Editing a minibinder against an Arthrospira phycobiliprotein lyase

The starting design was a 70-residue minibinder with two helices lying across the strands of the target, a phycobiliprotein lyase from Arthrospira.

Target sequence: MDIVEFFELSAGKWFSQRTVHNLTSGNLEAGKSNLVMEALAPDHAIVTDICSSHGVDAGLVAKGLQLTWEGTIESNPDQQRGSAVLVTICDRSTPLQGKLLQQQQAHGQNQSLIGRYLMGKDDVLTLWLESDQFKAEERIWYLIPNLRLRTSIVNYNNGLALASFCSEIRMGLT

Starting binder: MSEEIIEKVKSNHYKSAKSDAKILKEYLKRLAKEIGSDEIEETIEEFLEAYKAFLERVLRTLRRRLRRRR

Backbone model:
């Protein structure tokens, strides 16, 4: 499976269950979210705008993905909302690896992340992302087309480290 | 003291795995007409194996962090 196929399979509505371990304190927080994902063509305006802002040739884009979420976490009963756009840029005309650009909006803040992606031979997508505040490694794979897993370890520059396990269940199968 | 954080993370991890597995099993039962009951059990086994593998990765990370503080 390449990144184009991976993102196309992501399209739809999902229910996400996430547990987050604070590796500084040992504490756990659980969260639940509704996710909506849409695959974006390389020539989509959102994709080309993100490429432009990073000085990247949009002609090198493999695929984009737009994600919106709305959910809660145990420590905060208020509904949390966010959005992100991921743009993948192939290395050497292969959709198996390359550059990753991510623009996201959550908690009233916009954030730009830069990194890389790799589609492994085992069909596991690995993402390495960083910002001026943290570095993250994520791994994402499907157990079946309607159930996928995501694991994450995020190290913040301030010394906070978070590890999360997420299951995502496809919804809206009517 | 370091062992307290490690044991807390382990305990929380197992609790979360058990809770999530129950929810996933109920979801997969709703899909049972499309996937067989044997496939449901295989999928739950894969889920739990992934949860276990992730705990190992988390513990390696946590142990590295605790060593830096000594």
């Amino acid at each position: 499976m390449d990144i184009v196929e991976f993102f196309e399979l992501s399209a739809g509505k999902w229910f996400s269950q996430r547990t987050v371990h604070n590796l500084t304190s040992g504490n756990l927080e659980a969260g639940k979210s509704n996710l909506v994902m849409e695959a974006l063509a390389p020539d989509h305006a959102i994709v080309t705008d993100i490429c432009s802002s990073h000085g990247v040739d949009a002609g090198l884009v493999a695929k984009g993905l737009q994600l919106t979420w709305e959910g809660t976490i145990e420590s905060n009963p208020d509904q949390q909302r966010g959005s992100a756009v991921l743009v993948t840029i192939c290395d050497r005309s292969t959709p198996l690896q390359g550059k990753l650009l991510q623009q996201q909006q959550a908690h009233g803040q916009n954030q730009s992340l830069i990194g890389r992606y790799l589609m492994g031979k085992d069909d596991v997508l690995t993402l390495w992302l960083e910002s001026d505040q943290f570095k993250a490694e994520e791994r994402i794979w499907y157990l079946i087309p309607n159930l996928r897993l995501r694991t994450s370890i995020v190290n913040y520059n301030n010394g906070l480290a978070l590890a999360s396990f997420c299951s995502e269940i496809r919804m809206g199968l009517t | 003291m370091s062992e307290e954080i490690i044991e807390k993370v382990k305990s929380n991890h197992y609790k979360s795995a058990k809770s999530d597995a129950k929810i996933l099993k109920e979801y997969l039962k709703r899909l049972a007409k499309e996937i067989g009951s044997d496939e449901i059990e295989e999928t739950i086994e894969e889920f739990l194996e992934a949860y276990k593998a992730f705990l190992e990765r988390v513990l390696r990370t946590l142990r590295r962090r605790l060593r830096r503080r000594r």

Helix 1 ran from the target's Gly26 and Asn27 past Thr19 and Gln17 to Ile169. Helix 2 set Phe47, Tyr51 and Phe54 against the target's Phe165, then continued toward its Leu23 loop. Every structure and outcome here was computed, and nothing was measured at the bench. Each candidate was made from, and compared with, the best design so far, called the parent.

The first candidate combined Ala17 to Thr, Tyr27 to Gln and Lys33 to Glu, all in helix 1. Only Tyr27 had steadily touched the target, packing on Ile169 and hydrogen bonding to the backbone of Asn146 and Arg170. Predicted affinity was raised, and all three edits were carried forward. Gln27 packed on the target's Phe15 and Ile169, and the binder's Leu28 and Leu31 also reached Ile169. A slimmer side chain may have let the helix settle, but no edit was tested alone.

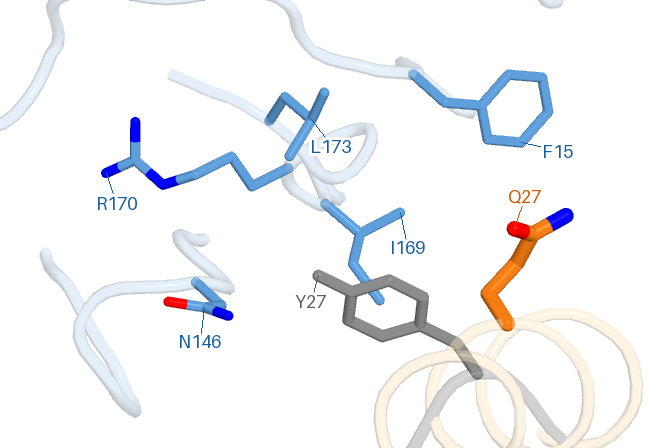
Tyr27 to Gln near the target's Phe15, Asn146, Ile169 and Arg170, with the old side chain gray, the new one orange and target residues blue. These views use one predicted model apiece and draw its polar contacts as dashes; the text counts only contacts that most of the models share.

Next came Ile5 to Val, Asn12 to Arg and Glu46 to Asp. Ile5 had grazed the target's Leu23 loop, Asn12 had bonded to the Gly26 backbone and packed on Leu28, and Glu46 had rested on Leu143. With these installed, the model gave an inferior binder. Arg12 gained a salt bridge to the target's Glu74, but Val5 made no steady contact and Lys8 lost its packing on Gly26 and Asn27. The cost could not be assigned to one edit.

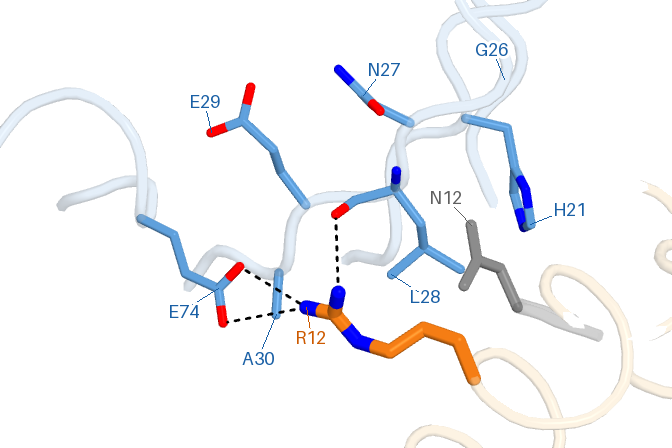
Asn12 to Arg beside the target's Gly26, Leu28 and Glu74.

Lys8 to Leu replaced a helix 1 residue that packed on the target's Gly26 and Asn27 and hydrogen bonded to Asn27. This greatly weakened the predicted interaction. Leu8 kept only the Gly26 contact. Lysine's long chain and polar tip probably suited Asn27 in a way that a shorter hydrocarbon could not.

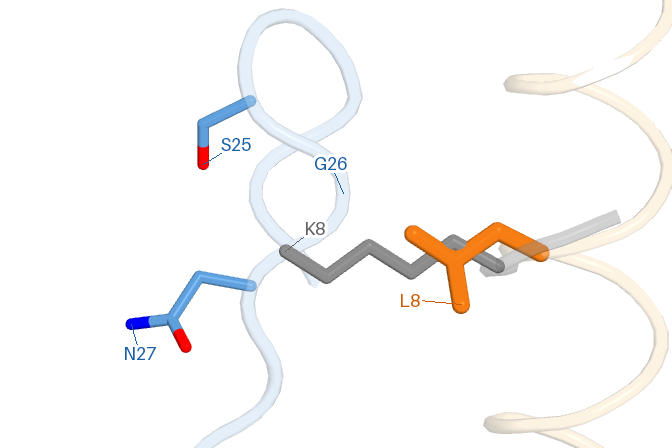
Lys8 to Leu beside the target's Ser25, Gly26 and Asn27.

Glu34 to Gln removed a charge late in helix 1, where the glutamate just brushed the target's Asn146. Computed binding went down. Gln34 bonded to the backbone of the target's Leu173, while the binder's Asp20 stopped packing on Gln17. The contacts offered no clear explanation.

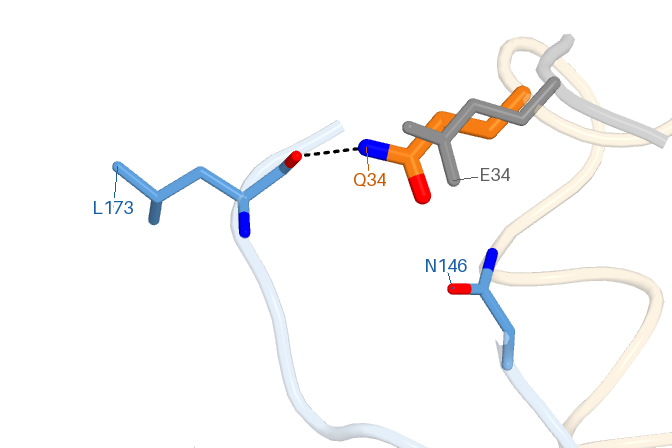
Glu34 to Gln near the target's Asn146 and Leu173.

Asp20 to Ser altered the middle of helix 1, where the aspartate packed on the target's Gln17 and hydrogen bonded to Thr19. All told, this candidate was predicted to bind more strongly, and it became the parent. Ser20 bonded to Gln17 through its backbone. A small neutral residue may have fitted more easily than a carboxylate, which is costly to strip of water.

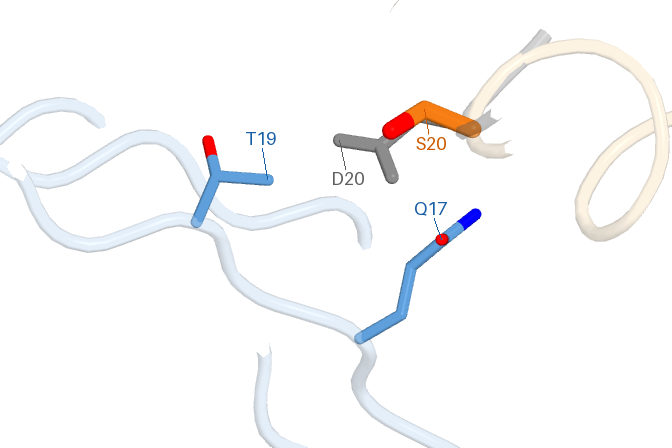
Asp20 to Ser beside the target's Gln17 and Thr19.

Asn12 to Tyr put a ring where asparagine had met the target's Gly26 backbone and Leu28. Relative to the parent, predicted affinity was sharply lowered. Tyr12 turned to the target's His21, Leu23 and Gly26, while the binder's Lys8 and Val9 lost their hold on Gly26, and Lys8 its bond to Asn27. The ring seemed to gain contacts at its neighbours' expense.

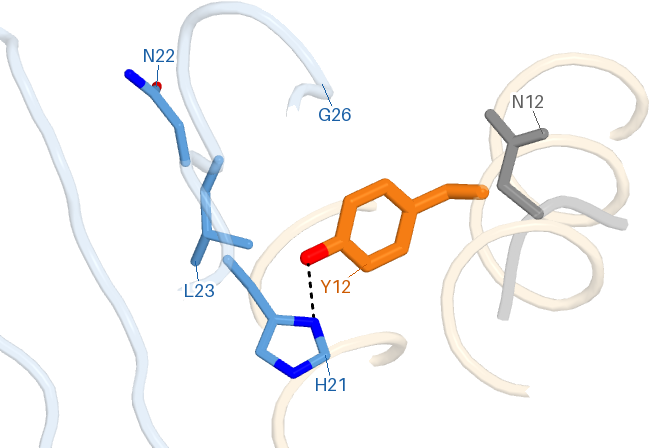
Asn12 to Tyr near the target's His21, Leu23 and Gly26, with the old binder overlaid on the new pose.

Leu28 to Tyr enlarged a helix 1 side chain that lay against the target's Ile169. The candidate proved an inferior binder in the model. Tyr28 touched both Ile169 and Ile144, but the binder's Ile35 lost Ile144, suggesting that the ring displaced existing packing.

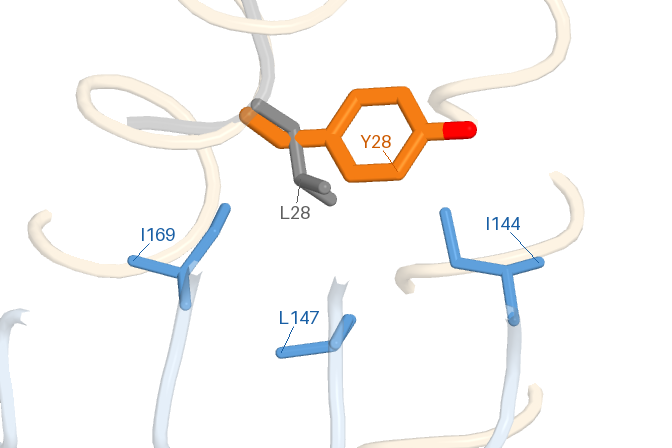
Leu28 to Tyr among the target's Ile144, Leu147 and Ile169.

Ile23 to Lys introduced a charge where helix 1 packed on the target's Gln17. The predicted interaction weakened. Lys23 still reached Gln17, but Ser20 lost its bond to that residue and Leu31 came off the target's Asn146. A flexible, charged chain perhaps seated the helix less well than isoleucine.

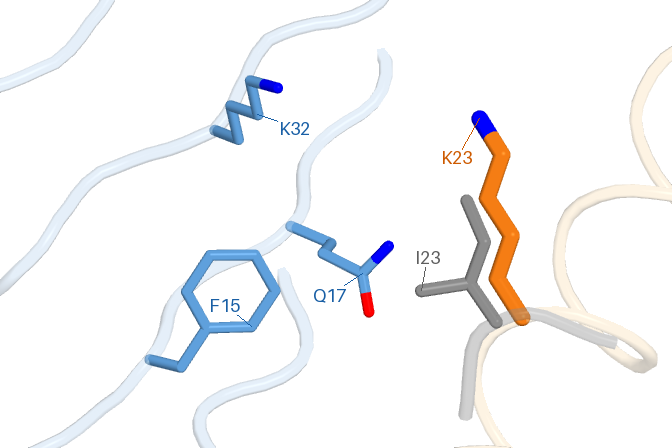
Ile23 to Lys near the target's Phe15, Gln17 and Lys32.

Arg65 to Val shortened a residue late in helix 2 that bonded to the target's Gly159 backbone and packed on Ala161. Computed binding stayed roughly put, and the parent was kept. Val65 only skimmed the target, but the binder's Val58, Thr61 and Arg69 picked up His21, Leu23 and Thr24 respectively, which may have compensated.

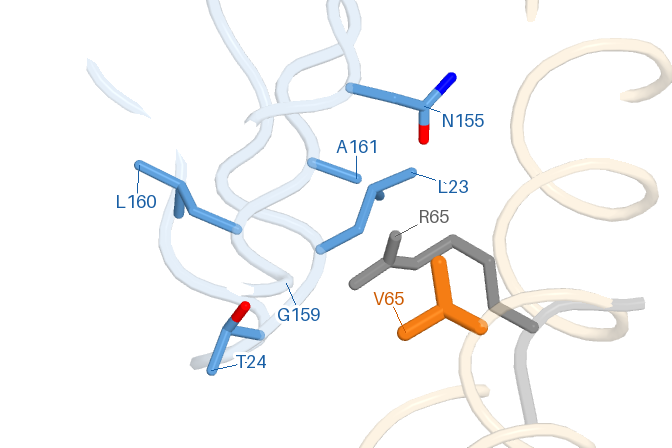
Arg65 to Val near the target's Leu23, Gly159 and Ala161.

Glu34 to Leu revisited a side chain that, in this parent, hydrogen bonded to the target's Asn146. The candidate was predicted to bind more weakly. Leu34 packed on the target's Leu173 instead. Both replacements here had traded Asn146 for Leu173 and dropped the charge, so either change might have mattered.

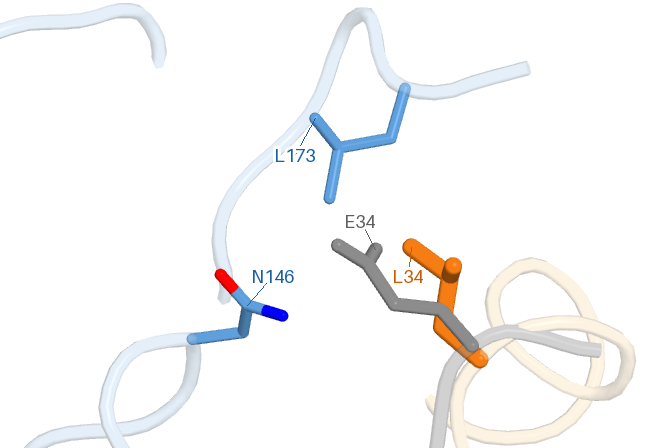
Glu34 to Leu near the target's Asn146 and Leu173.

Glu46 to Ala trimmed a helix 2 residue resting on the target's Leu143. Predicted affinity was neither clearly raised nor lowered, so the parent stayed. Ala46 still touched Leu143, suggesting that the contact needed little beyond the base of the side chain.

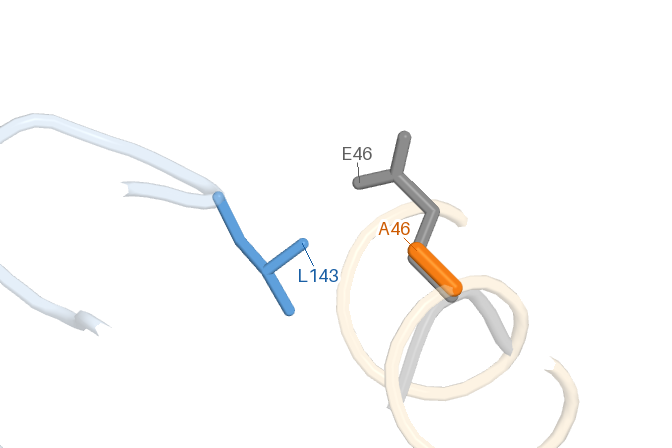
Glu46 to Ala against the target's Leu143.

Phe54 to Leu took from helix 2 a ring that spanned the target's His21, Thr151, Ala163, Ser164 and Phe165. With it installed, the model gave a far inferior binder. Leu54 reached only Thr151 and Phe165, and the binder's Phe47 and Ala50 lost Phe165. The broad ring had probably anchored the packing around it.

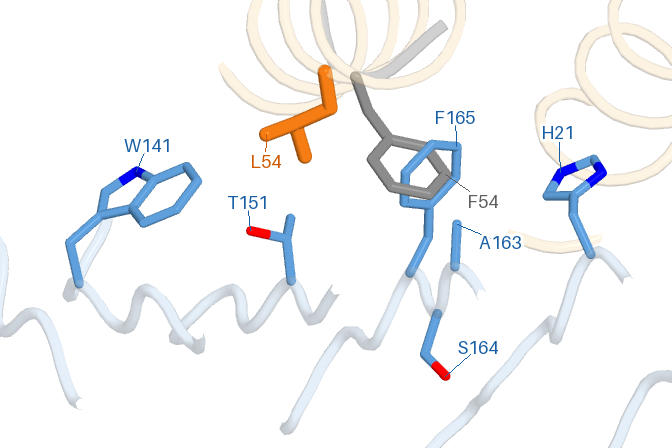
Phe54 to Leu among the target's His21, Thr151, Ala163 and Phe165.

Another candidate joined Asn12 to Tyr, Gln27 to Arg and Phe54 to Tyr. The old residues had held, respectively, the target's Gly26 and Leu28, its Phe15 and Ile169, and its patch around Phe165. The predicted interaction weakened greatly. The binder took a different pose, with Tyr12 at the target's Asp123, Arg27 paired with Glu137 and Tyr54 bonded to Ser167. Tyr12 had already been costly alone, so the other edits could not be judged separately.

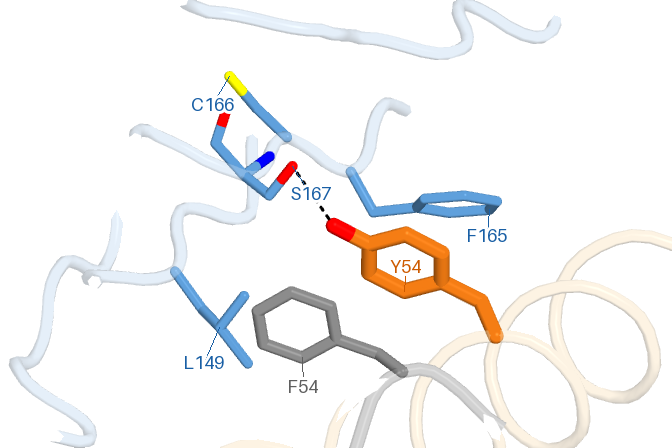
Phe54 to Tyr near the target's Leu149, Phe165 and Ser167, with the old binder overlaid on the new pose.

Leu31 to Thr placed a smaller, polar residue where helix 1 packed on the target's Asn146 and Ile169. Computed binding fell steeply. Thr31 kept only Ile169, and the binder's Ile35 lost Ile144. Leucine's reach was probably needed to seat this end of the helix.

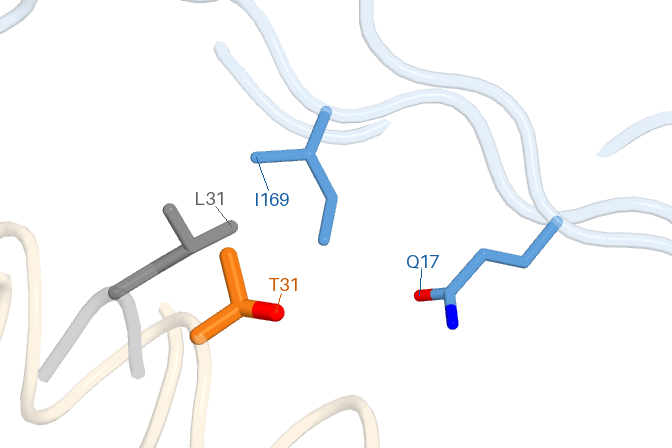
Leu31 to Thr near the target's Gln17 and Ile169, with the old binder overlaid on the new pose.

Asn12 to Lys returned to the residue lying against the target's Gly26 and Leu28. The candidate was predicted to bind about as well as the parent, which was retained. Lys12 kept the Leu28 packing without the Gly26 hydrogen bond. That bond appeared dispensable when the neighbouring contacts survived, as they had not with tyrosine.

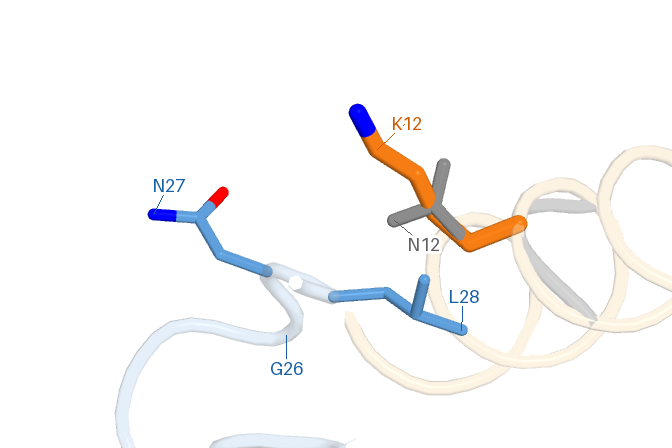
Asn12 to Lys beside the target's Gly26, Asn27 and Leu28.

Lys8 to Trp, Leu28 to Met and Leu31 to Ile came together. Lys8 had held the target's Gly26 and Asn27, both leucines had touched Ile169, and Leu31 also Asn146. Predicted affinity was much lower. The pose shifted, Trp8 and Met28 made no steady contact, and Ile31 traded Asn146 for Leu147. Losing the Asn27 and Asn146 contacts echoed earlier single edits, though no one cause was isolated.

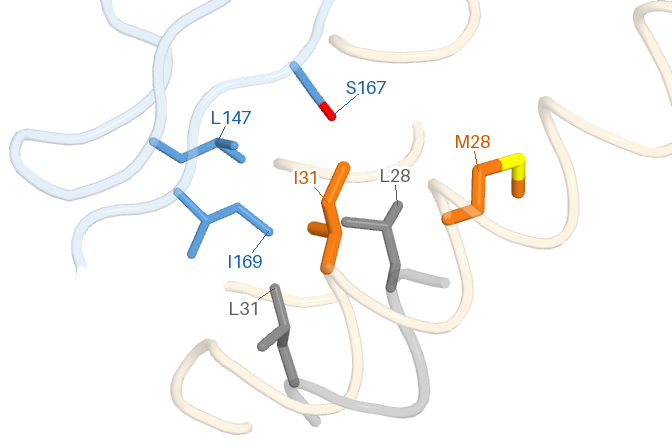
Leu31 to Ile and Leu28 to Met near the target's Leu147, Ser167 and Ile169, with the old binder overlaid on the new pose.

Ile23 to His tried a polar ring at the position packing on the target's Gln17. The result was an inferior binder by prediction. His23 scarcely reached Gln17, and Ser20 again lost its backbone bond. As with lysine, the helix seemed less well seated without the branched, nonpolar side chain.

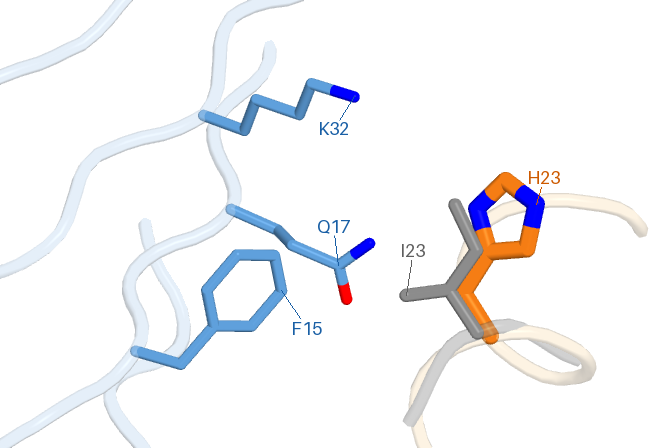
Ile23 to His near the target's Phe15, Gln17 and Lys32.

Phe47 to Trp enlarged a helix 2 ring that packed on the target's Phe165. This strengthened the predicted interaction, and the edit was kept. Trp47 retained Phe165, reached Leu149 and hydrogen bonded to Ser167. The binder's Leu24 also took over Ile169 from Leu28 and Leu31. The indole likely suited the site by offering both a wider nonpolar face and an NH for the serine.

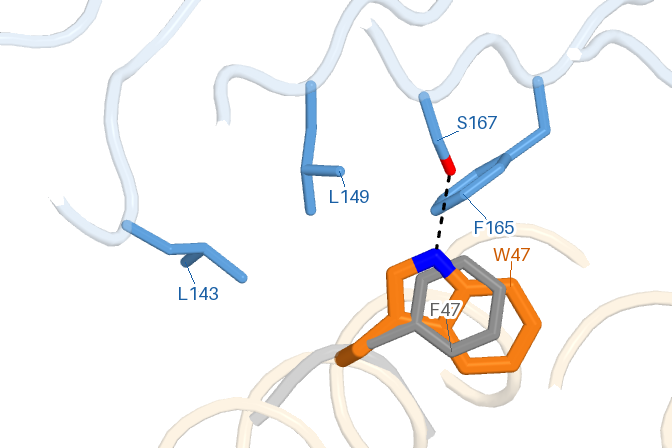
Phe47 to Trp among the target's Leu143, Leu149, Phe165 and Ser167.

That candidate was the best overall, carrying Ala17 to Thr, Asp20 to Ser, Tyr27 to Gln, Lys33 to Glu and Phe47 to Trp. It was predicted to bind far better than the starting design, with a confidently modelled interface.

Final binder: MSEEIIEKVKSNHYKSTKSSAKILKEQLKRLAEEIGSDEIEETIEEWLEAYKAFLERVLRTLRRRLRRRR

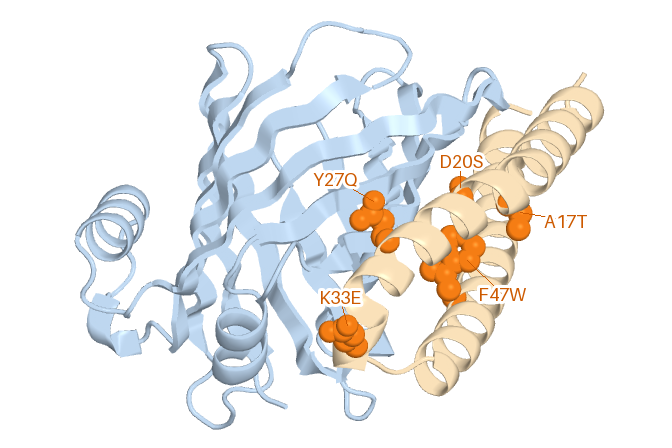
The final complex, with the target pale blue, the binder pale orange and side chains that differ from the start as orange spheres.

For this target, the predictions favored an aromatic core on helix 2 over the target's Phe165: Phe54 for broad packing, and Trp47 to reach Leu149 and Ser167. The binder's Tyr51, bonded to Thr19, and Arg57, paired with Glu137, also stayed in the interface but were never varied. On helix 1 they favored long, polar Lys8 at the target's Asn27, small Ser20 and nonpolar Ile23 at Gln17, and Leu31 and acidic Glu34 toward Asn146. Gln27 sat against Phe15 and Ile169, though its own contribution was never isolated.

Binder position 12 tolerated lysine, 46 alanine and 65 valine. The predictions argued against tyrosine at 12 or 28, leucine at 8, lysine or histidine at 23, neutral replacements at 34, and smaller side chains at 31 or 54. In these models, a new contact seldom paid off when it dislodged the neighbouring residues that held helix 1 in place.